Side-chain substitutions in a minibinder modelled against a bacterial dinitrogenase iron-molybdenum cofactor protein

The starting design, a 66-residue minibinder, sat with its first strand paired along a strand of the target, a bacterial dinitrogenase iron-molybdenum cofactor protein (possibly a single domain of it). All complexes were predicted computationally, and every effect on binding was estimated from those models rather than measured.

Target sequence: MKICVPSESNQGLKSEVYGHFGSAPFFITYDTESKNMEVIINSNEHHEHGACNPVAAISGKGVDAVVCAGIGAGAMHKLNAAGIKVYCGDYKFAEDCVNAVIKKEAVEMTADKACGGHSCGHH

Starting design: SNYLSDETFWRLLRRLAREFGVHYNLIIGLNYYTVILFRGGEKIFEKEYSKRYAVDALREVRRVLQ

Co-folded model of the target and the binder:
């Protein structure tokens, strides 16, 4: 299973989670079978209208799941349409997100439960 | 071979992207880079490179953007 986490830094599984999927500067991917890890660097963070699409990079790399604290409805729809599950979680480090999915403790969100850019119910 | 450090590769790719007014995703794996380029929100390029061809990758990116 390949798991993707929006991240504040390029420090692998020790990276701090970035709160919003669509504007994250980095994404950490981790394959639970091979133990391989990738970093996706996103040039268009949160301050310019999105000329780059992190969904394209994530979809092209066989990602099975995304764990995030917040996601826009459009991005969530694109991920689900690509067969990628979105899990809701407010974790500090990318490794915590990965472990939550492995332990089946993360709550999966569906497109019909997303509203107003909130995928997790903490705001 | 023409390898670069990951930091140098990223810095040079970022510089190219700024020069030509494009956005990018850079995927860094164990021994490879995947470079994805966007112009006006449209993907115009996607290719994976072995890290040992890092300089050639940047030359190809420049050619694509010119």

Target residues are labelled as such; all others belong to the binder. Tyr24, Leu26 and Ile28 formed backbone hydrogen bonds with target Ser43, Ile41 and Val39, respectively. Trp10, in the first helix, rested on target Phe26 and Ile41, while Ile27, Ile36 and Phe38 reached the target helix bearing Ala56 and Ala57. Thr34 hydrogen-bonded to target Lys61, and Glu48 formed a salt bridge with it. Each variant was built on, and compared with, the running best.

(1) Due to the substitution of histidine 23 to phenylalanine and leucine 26 to phenylalanine, the predicted interaction was essentially undisturbed. On the first strand, Phe23 kept the histidine's contact with target Ala51 but not Cys52. Phe26 preserved both backbone pairing and packing with target Ile41, suggesting room for a nonpolar ring. The starting design remained the running best.

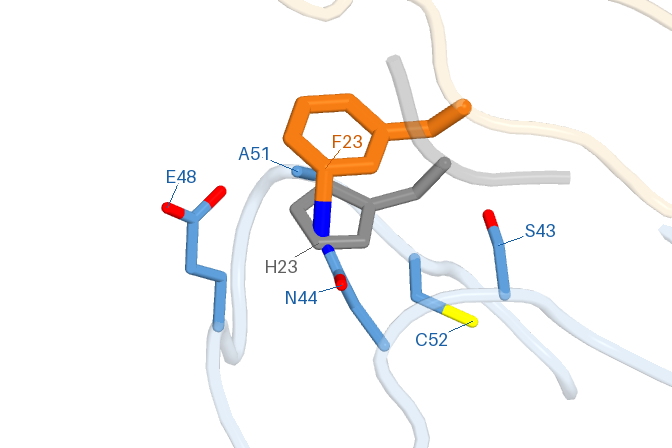
Histidine 23 to phenylalanine near target Ala51 and Cys52, with the old side chain gray, the new one orange and target residues blue. Each close-up shows one of several predicted models, with close polar atoms joined by dashes; a bond that most other predictions lack is treated as absent in the text.

(2) As a result of leucine 26 to lysine and glycine 41 to arginine, much predicted affinity was lost. No reliable binding mode emerged. Leu26 had lain against target Ile41, a hydrophobic neighbor ill suited to a charge, while loop residue Gly41 had only grazed target Gly50 and Ala51. Either substitution could have been responsible.

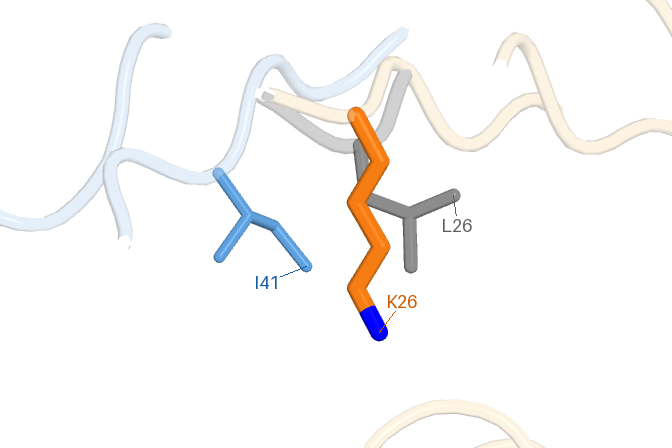
Leucine 26 to lysine, with target Ile41.

(3) The variant with tyrosine 24 to methionine and phenylalanine 38 to glutamine showed a large predicted affinity loss. Met24 stayed paired with target Ser43 but lacked a second hydrogen bond to it. On the second strand, Gln38 exchanged packing on target Ala51 and Ala56 for a hydrogen bond to target Asn53, perhaps poor compensation for the ring's nonpolar surface.

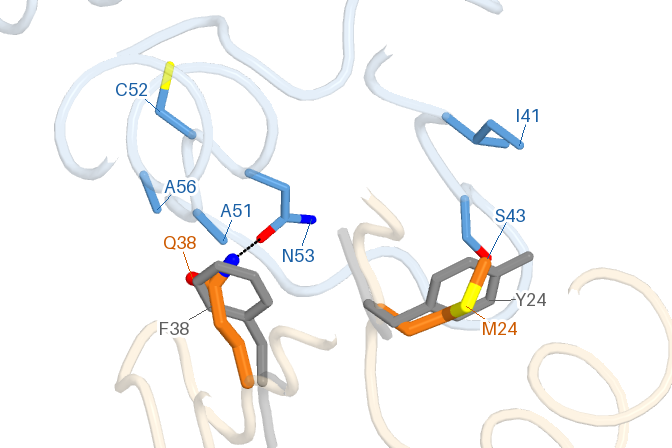
Tyrosine 24 to methionine and phenylalanine 38 to glutamine, with target Ser43, Ala51, Asn53 and Ala56.

(4) Due to tyrosine 24 to histidine and tyrosine 32 to phenylalanine, the modelled interaction was severely undermined. His24 retained the tyrosine's contacts with target Ser43. Phe32, on the second strand, lost both the hydrogen bond and the packing that Tyr32 had made with target Glu38. The missing hydroxyl, a natural donor to a carboxylate, was a plausible cause, although it was not tested alone.

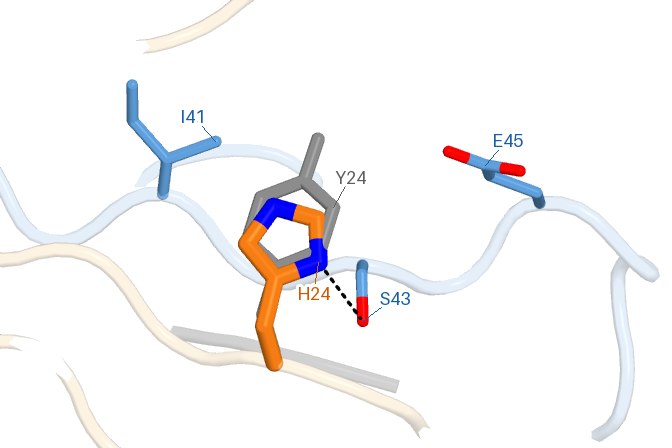
Tyrosine 24 to histidine, with target Ile41, Ser43 and Glu45.

(5) As a result of isoleucine 28 to valine and isoleucine 36 to tryptophan, predicted affinity was lost. The shorter Val28 stayed paired with target Val39 but no longer reached target Ile41. Trp36, on the second strand, added target Ala56 to its contact with Ala57. However, hydrogen bonds from Asn25 to target Asn42 and from Thr34 to target Lys61 disappeared, possibly because the bulky ring shifted the sheet.

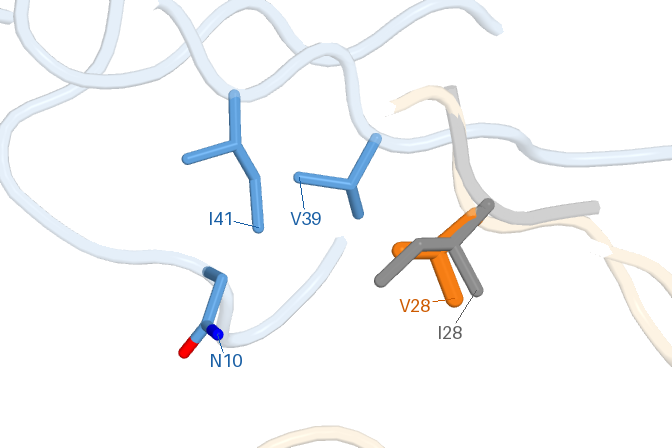
Isoleucine 28 to valine, with target Val39 and Ile41.

(6) The variant with leucine 26 to tyrosine and glutamate 48 to aspartate showed a predicted affinity loss. Tyr26 kept the contacts with target Ile41, and Asp48, on the third strand, kept the salt bridge to target Lys61. Only the packing of Ile27 on target Ala57 lapsed. That had also happened in variant 1 without penalty, so the contacts left the decline unexplained.

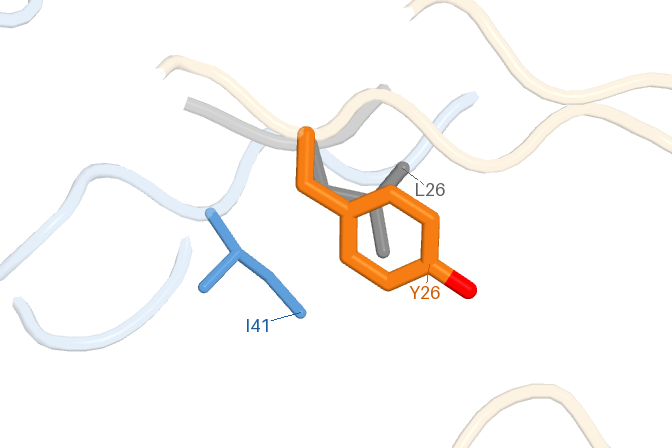
Leucine 26 to tyrosine, with target Ile41.

(7) Due to isoleucine 27 to glutamine and isoleucine 28 to valine, the predicted interaction was greatly undermined. Ile27 had spanned target Glu38, Ile40, Ala57 and Lys61, whereas Gln27 only hydrogen-bonded to the first and touched the second. Val28 packed on target Val39 instead of Ile41, and Thr34 and Glu48 lost their bonds to target Lys61. An amide probably filled the hollow between target strand and helix less well than isoleucine.

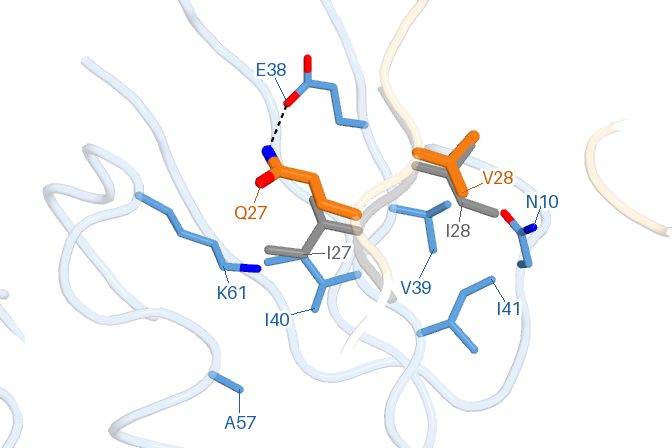
Isoleucine 27 to glutamine and isoleucine 28 to valine, with target Glu38, Val39, Ile40, Ile41, Ala57 and Lys61.

(8) As a result of tyrosine 24 to valine and isoleucine 27 to methionine, computed affinity was lost. Val24 kept its hydrogen bonds to target Ser43 but not its packing, and Met27 retained the isoleucine's partners except target Ala57. Trp10 moved from target Phe26 toward Asn42 and Ser43, and Leu26 ceased packing on target Ile41, suggesting a less snug fit.

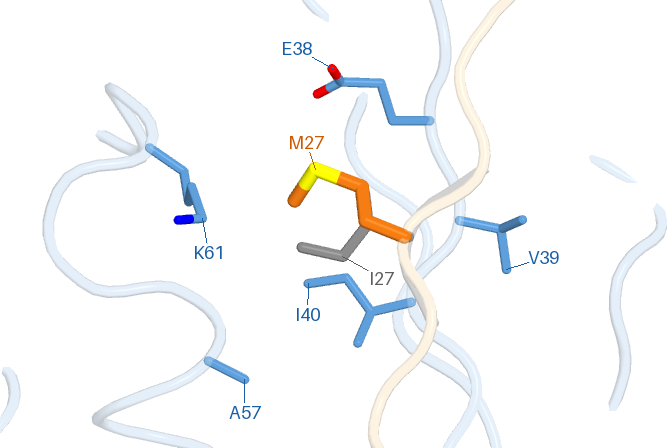
Isoleucine 27 to methionine, with target Glu38, Ile40, Ala57 and Lys61.

(9) The variant with histidine 23 to asparagine and leucine 26 to arginine showed a large predicted affinity loss. The complex could not be modelled with confidence, leaving the fate of the contacts with target Ala51, Cys52 and Ile41 unknown. The parallel with variant 2 cast suspicion on a positive charge at position 26.

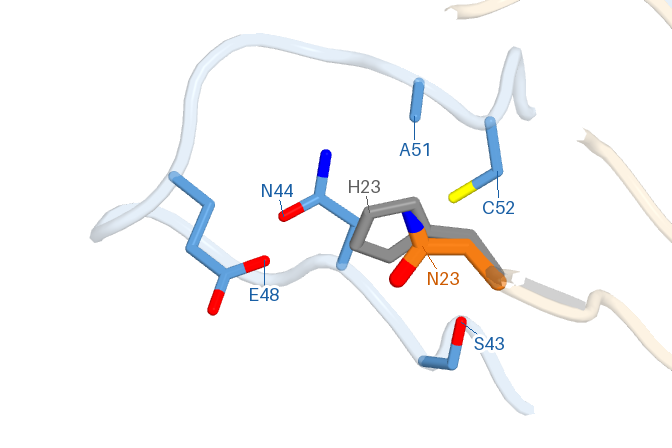
Histidine 23 to asparagine, overlaid on the earlier design's pose, with target Ser43, Ala51 and Cys52.

(10) Due to tyrosine 24 to serine and leucine 26 to proline, the predicted interaction was severely undermined. No dependable pose was found. Both original residues had paired with the target strand, at target Ser43 and Ile41. Proline lacks the amide hydrogen used in such pairing and probably distorted the strand, while serine offered little packing surface.

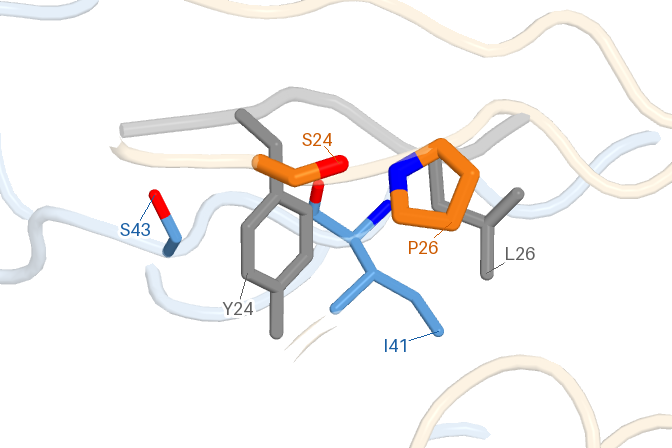
Tyrosine 24 to serine and leucine 26 to proline, overlaid on the earlier design's pose, with target Ile41 and Ser43.

(11) As a result of leucine 26 to serine and phenylalanine 38 to glycine, much modelled affinity was lost. The binder's placement was again uncertain. The substitutions removed the nonpolar groups that had covered target Ile41, Ala51 and Ala56, and glycine may also have destabilized the binder's own sheet.

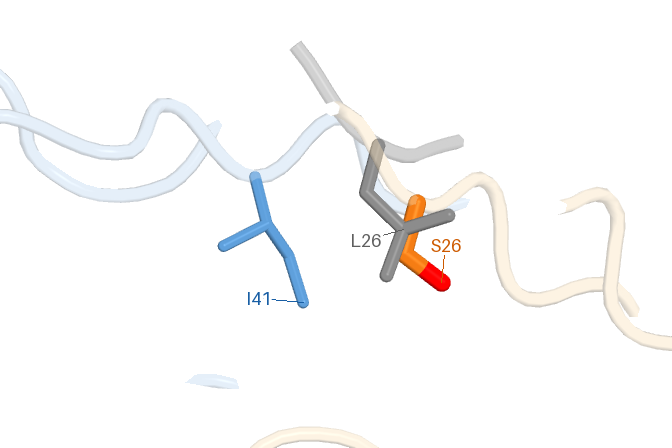
Leucine 26 to serine, with target Ile41.

(12) The variant with histidine 23 to asparagine and lysine 43 to methionine showed a predicted affinity gain. Asn23 left target Ala51 and Cys52 to pack on target His46 and hydrogen-bond to its backbone; a compact amide is well suited to a loop's exposed peptide groups. On the third strand, Met43 brushed target Ala56, where lysine had made no lasting contact. Ile28 also gained packing on target Val39. Although neither substitution was isolated, the result pointed further to Arg26 as the problem in variant 9. This design became the running best.

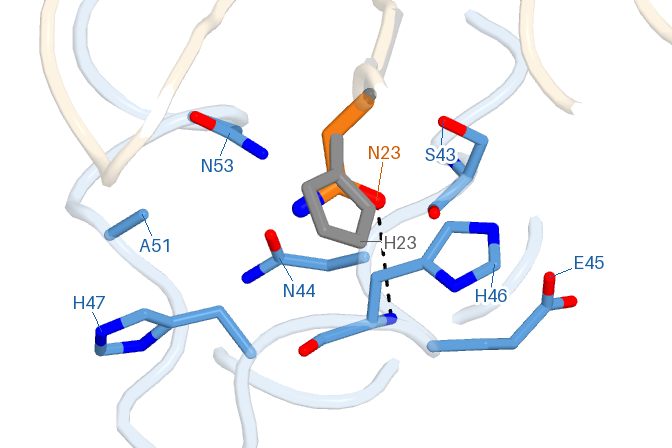
Histidine 23 to asparagine, with target Ser43, Glu45, His46 and Ala51.

(13) Due to asparagine 23 to valine and glycine 41 to alanine, the predicted interaction was undermined. Val23, whose side chain cannot hydrogen-bond, lost the link to target His46 and only skimmed target Ser43 and Asn53. Ala41 gave up the glycine's marginal contact with target Ala51. The lost hydrogen bond seemed the likelier cause.

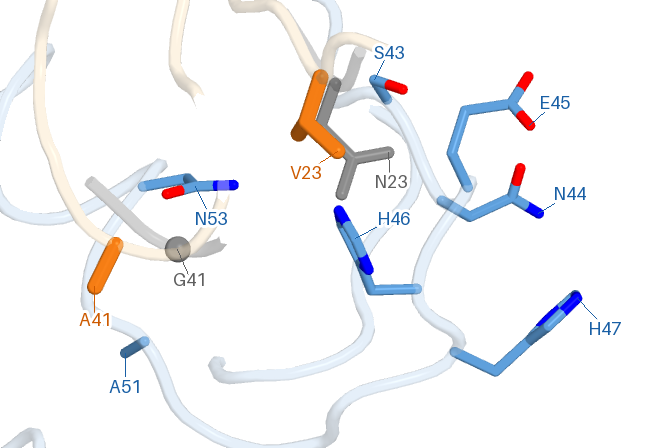
Asparagine 23 to valine and glycine 41 to alanine, with target Ser43, His46, Ala51 and Asn53.

(14) As a result of valine 22 to threonine and leucine 26 to methionine, much predicted affinity was lost. Loop residue Thr22 grazed target His46 as valine had, and Met26 kept the contacts with target Ile41. Tyr24 lost one hydrogen bond to target Ser43, but this hardly accounted for the size of the decline.

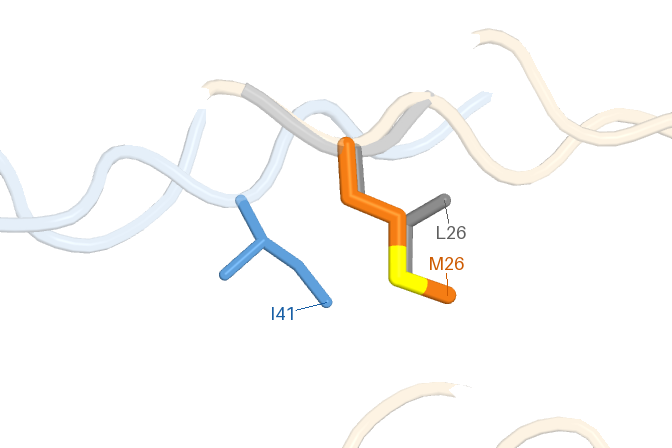
Leucine 26 to methionine, with target Ile41.

(15) The variant with isoleucine 28 to methionine and isoleucine 36 to valine showed a large predicted affinity loss. Met28 stayed paired and extended its packing from target Val39 to Ile41. Val36, however, no longer touched target Ala57, and Tyr24 again lost a hydrogen bond to target Ser43. The shorter side chain at position 36 may have left a gap against the target helix.

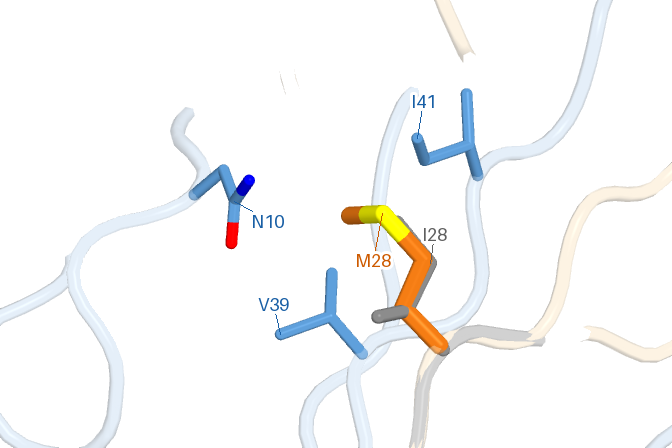
Isoleucine 28 to methionine, with target Val39 and Ile41.

(16) Due to leucine 30 to glutamine and glutamate 48 to lysine, the predicted interaction was reinforced. Loop residue Gln30 lightly touched target Asn36, where leucine had had no stable partner. The charge reversal broke the salt bridge from position 48 to target Lys61, but nearby Glu46 formed one instead. Thr34 lost its contacts with that lysine, and Ile28 its packing on target Val39, so the contacts did not clearly explain the gain. Both substitutions were carried into the new running best.

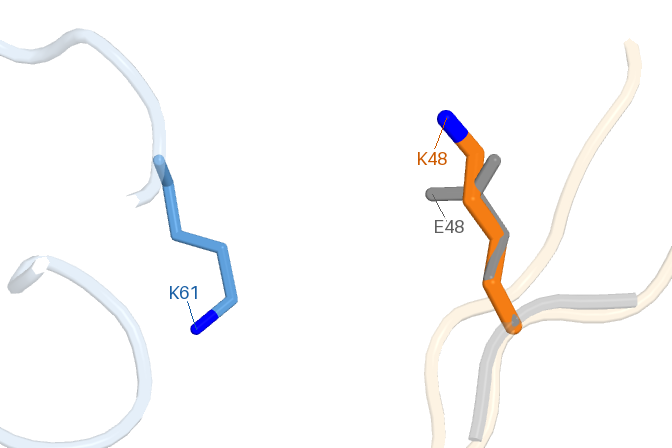
Glutamate 48 to lysine, with target Lys61.

(17) As a result of alanine 17 to isoleucine and glutamate 46 to aspartate, predicted affinity was lost. Ile17, in the first helix, lacked the alanine's faint contact with target His46. Asp46 still bridged to target Lys61, but Ile27 left target Ala57. The shorter acid may have strained the fit, though the contacts offered little explanation.

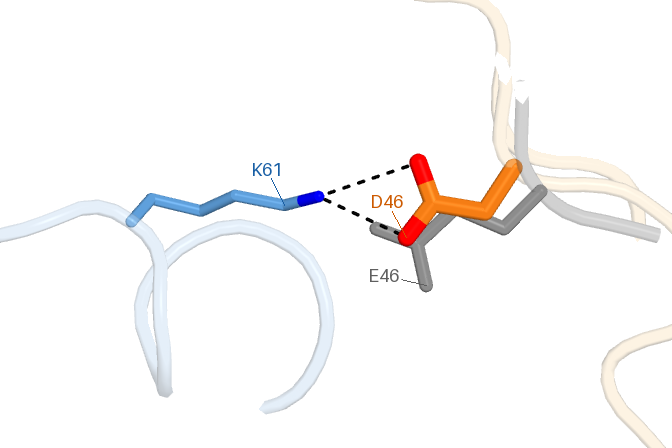
Glutamate 46 to aspartate, with target Lys61.

(18) The variant with arginine 14 to asparagine and arginine 18 to lysine showed approximate parity in predicted affinity. Both arginines had formed salt bridges from the first helix to target Glu45, and neither replacement held a steady contact. These bridges apparently contributed little, as is common for solvent-exposed ion pairs. The running best was unchanged.

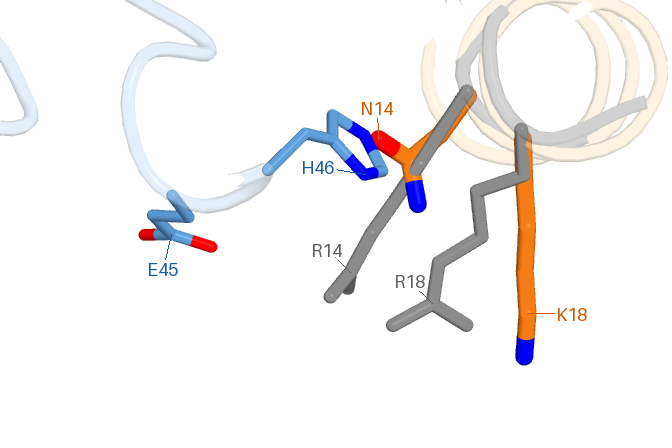
Arginine 14 to asparagine and arginine 18 to lysine, with target Glu45 and His46.

(19) Due to asparagine 23 to serine and isoleucine 28 to valine, the modelled interaction was undermined. In the running best, Asn23 had hydrogen-bonded to target Ser43 and to the backbone of target Glu45 and His46. Ser23, probably too short for this network, merely rested on target Cys52. Val28 kept its pairing with target Val39, while Ile27 lost contact with target Ala57.

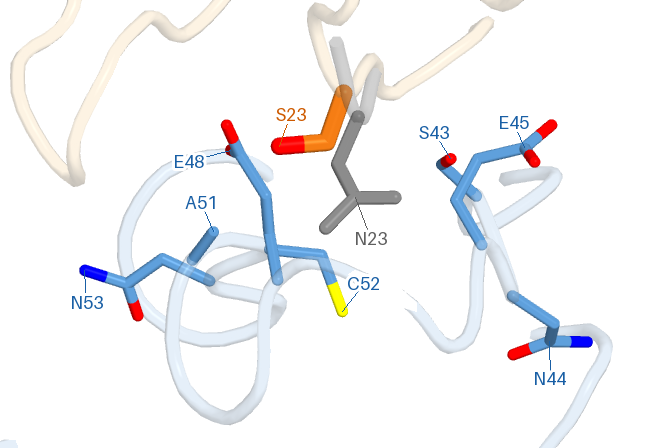
Asparagine 23 to serine, with target Ser43, Glu45 and Cys52.

The best design overall was variant 16, whose predicted binding was far stronger than that of the starting design and whose interface was modelled with confidence. It carried histidine 23 to asparagine, leucine 30 to glutamine, lysine 43 to methionine and glutamate 48 to lysine.

Final design: SNYLSDETFWRLLRRLAREFGVNYNLIIGQNYYTVILFRGGEMIFEKKYSKRYAVDALREVRRVLQ

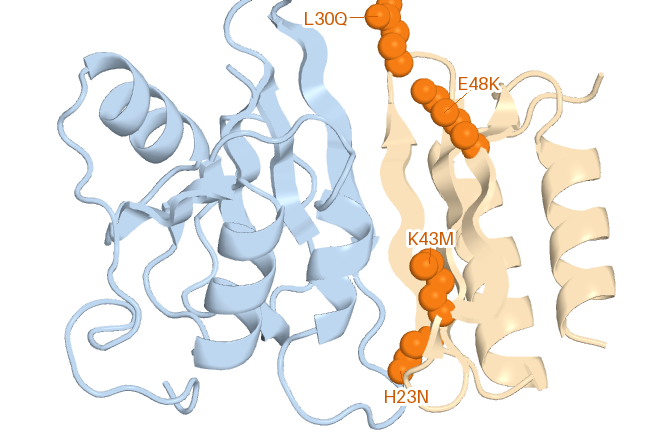
The final complex, with the target pale blue, the binder pale orange and side chains differing from the start as orange spheres.

Because substitutions came in pairs, preferences at single positions remained inferences. The predictions favored an unbroken strand pairing through positions 24, 26 and 28 with target Ser43, Ile41 and Val39. Around it they favored nonpolar packing: Trp10 and Leu26 on target Ile41, with phenylalanine tolerated at 26; isoleucines at 27 and 36 against target Ala57; and Phe38 on target Ala56. Tyr24 and Ile28 were never bettered. The favored polar groups were Asn23 at the target loop from Ser43 to His46, Asn25 at target Asn42, the Tyr32 hydroxyl at target Glu38, and a glutamate, finally Glu46, near target Lys61. Salt bridges to target Glu45 appeared dispensable. The predictions disfavored variants with charged or polar residues, proline or methionine at 26, glutamine or methionine at 27, either valine or tryptophan at 36, or no ring at 38.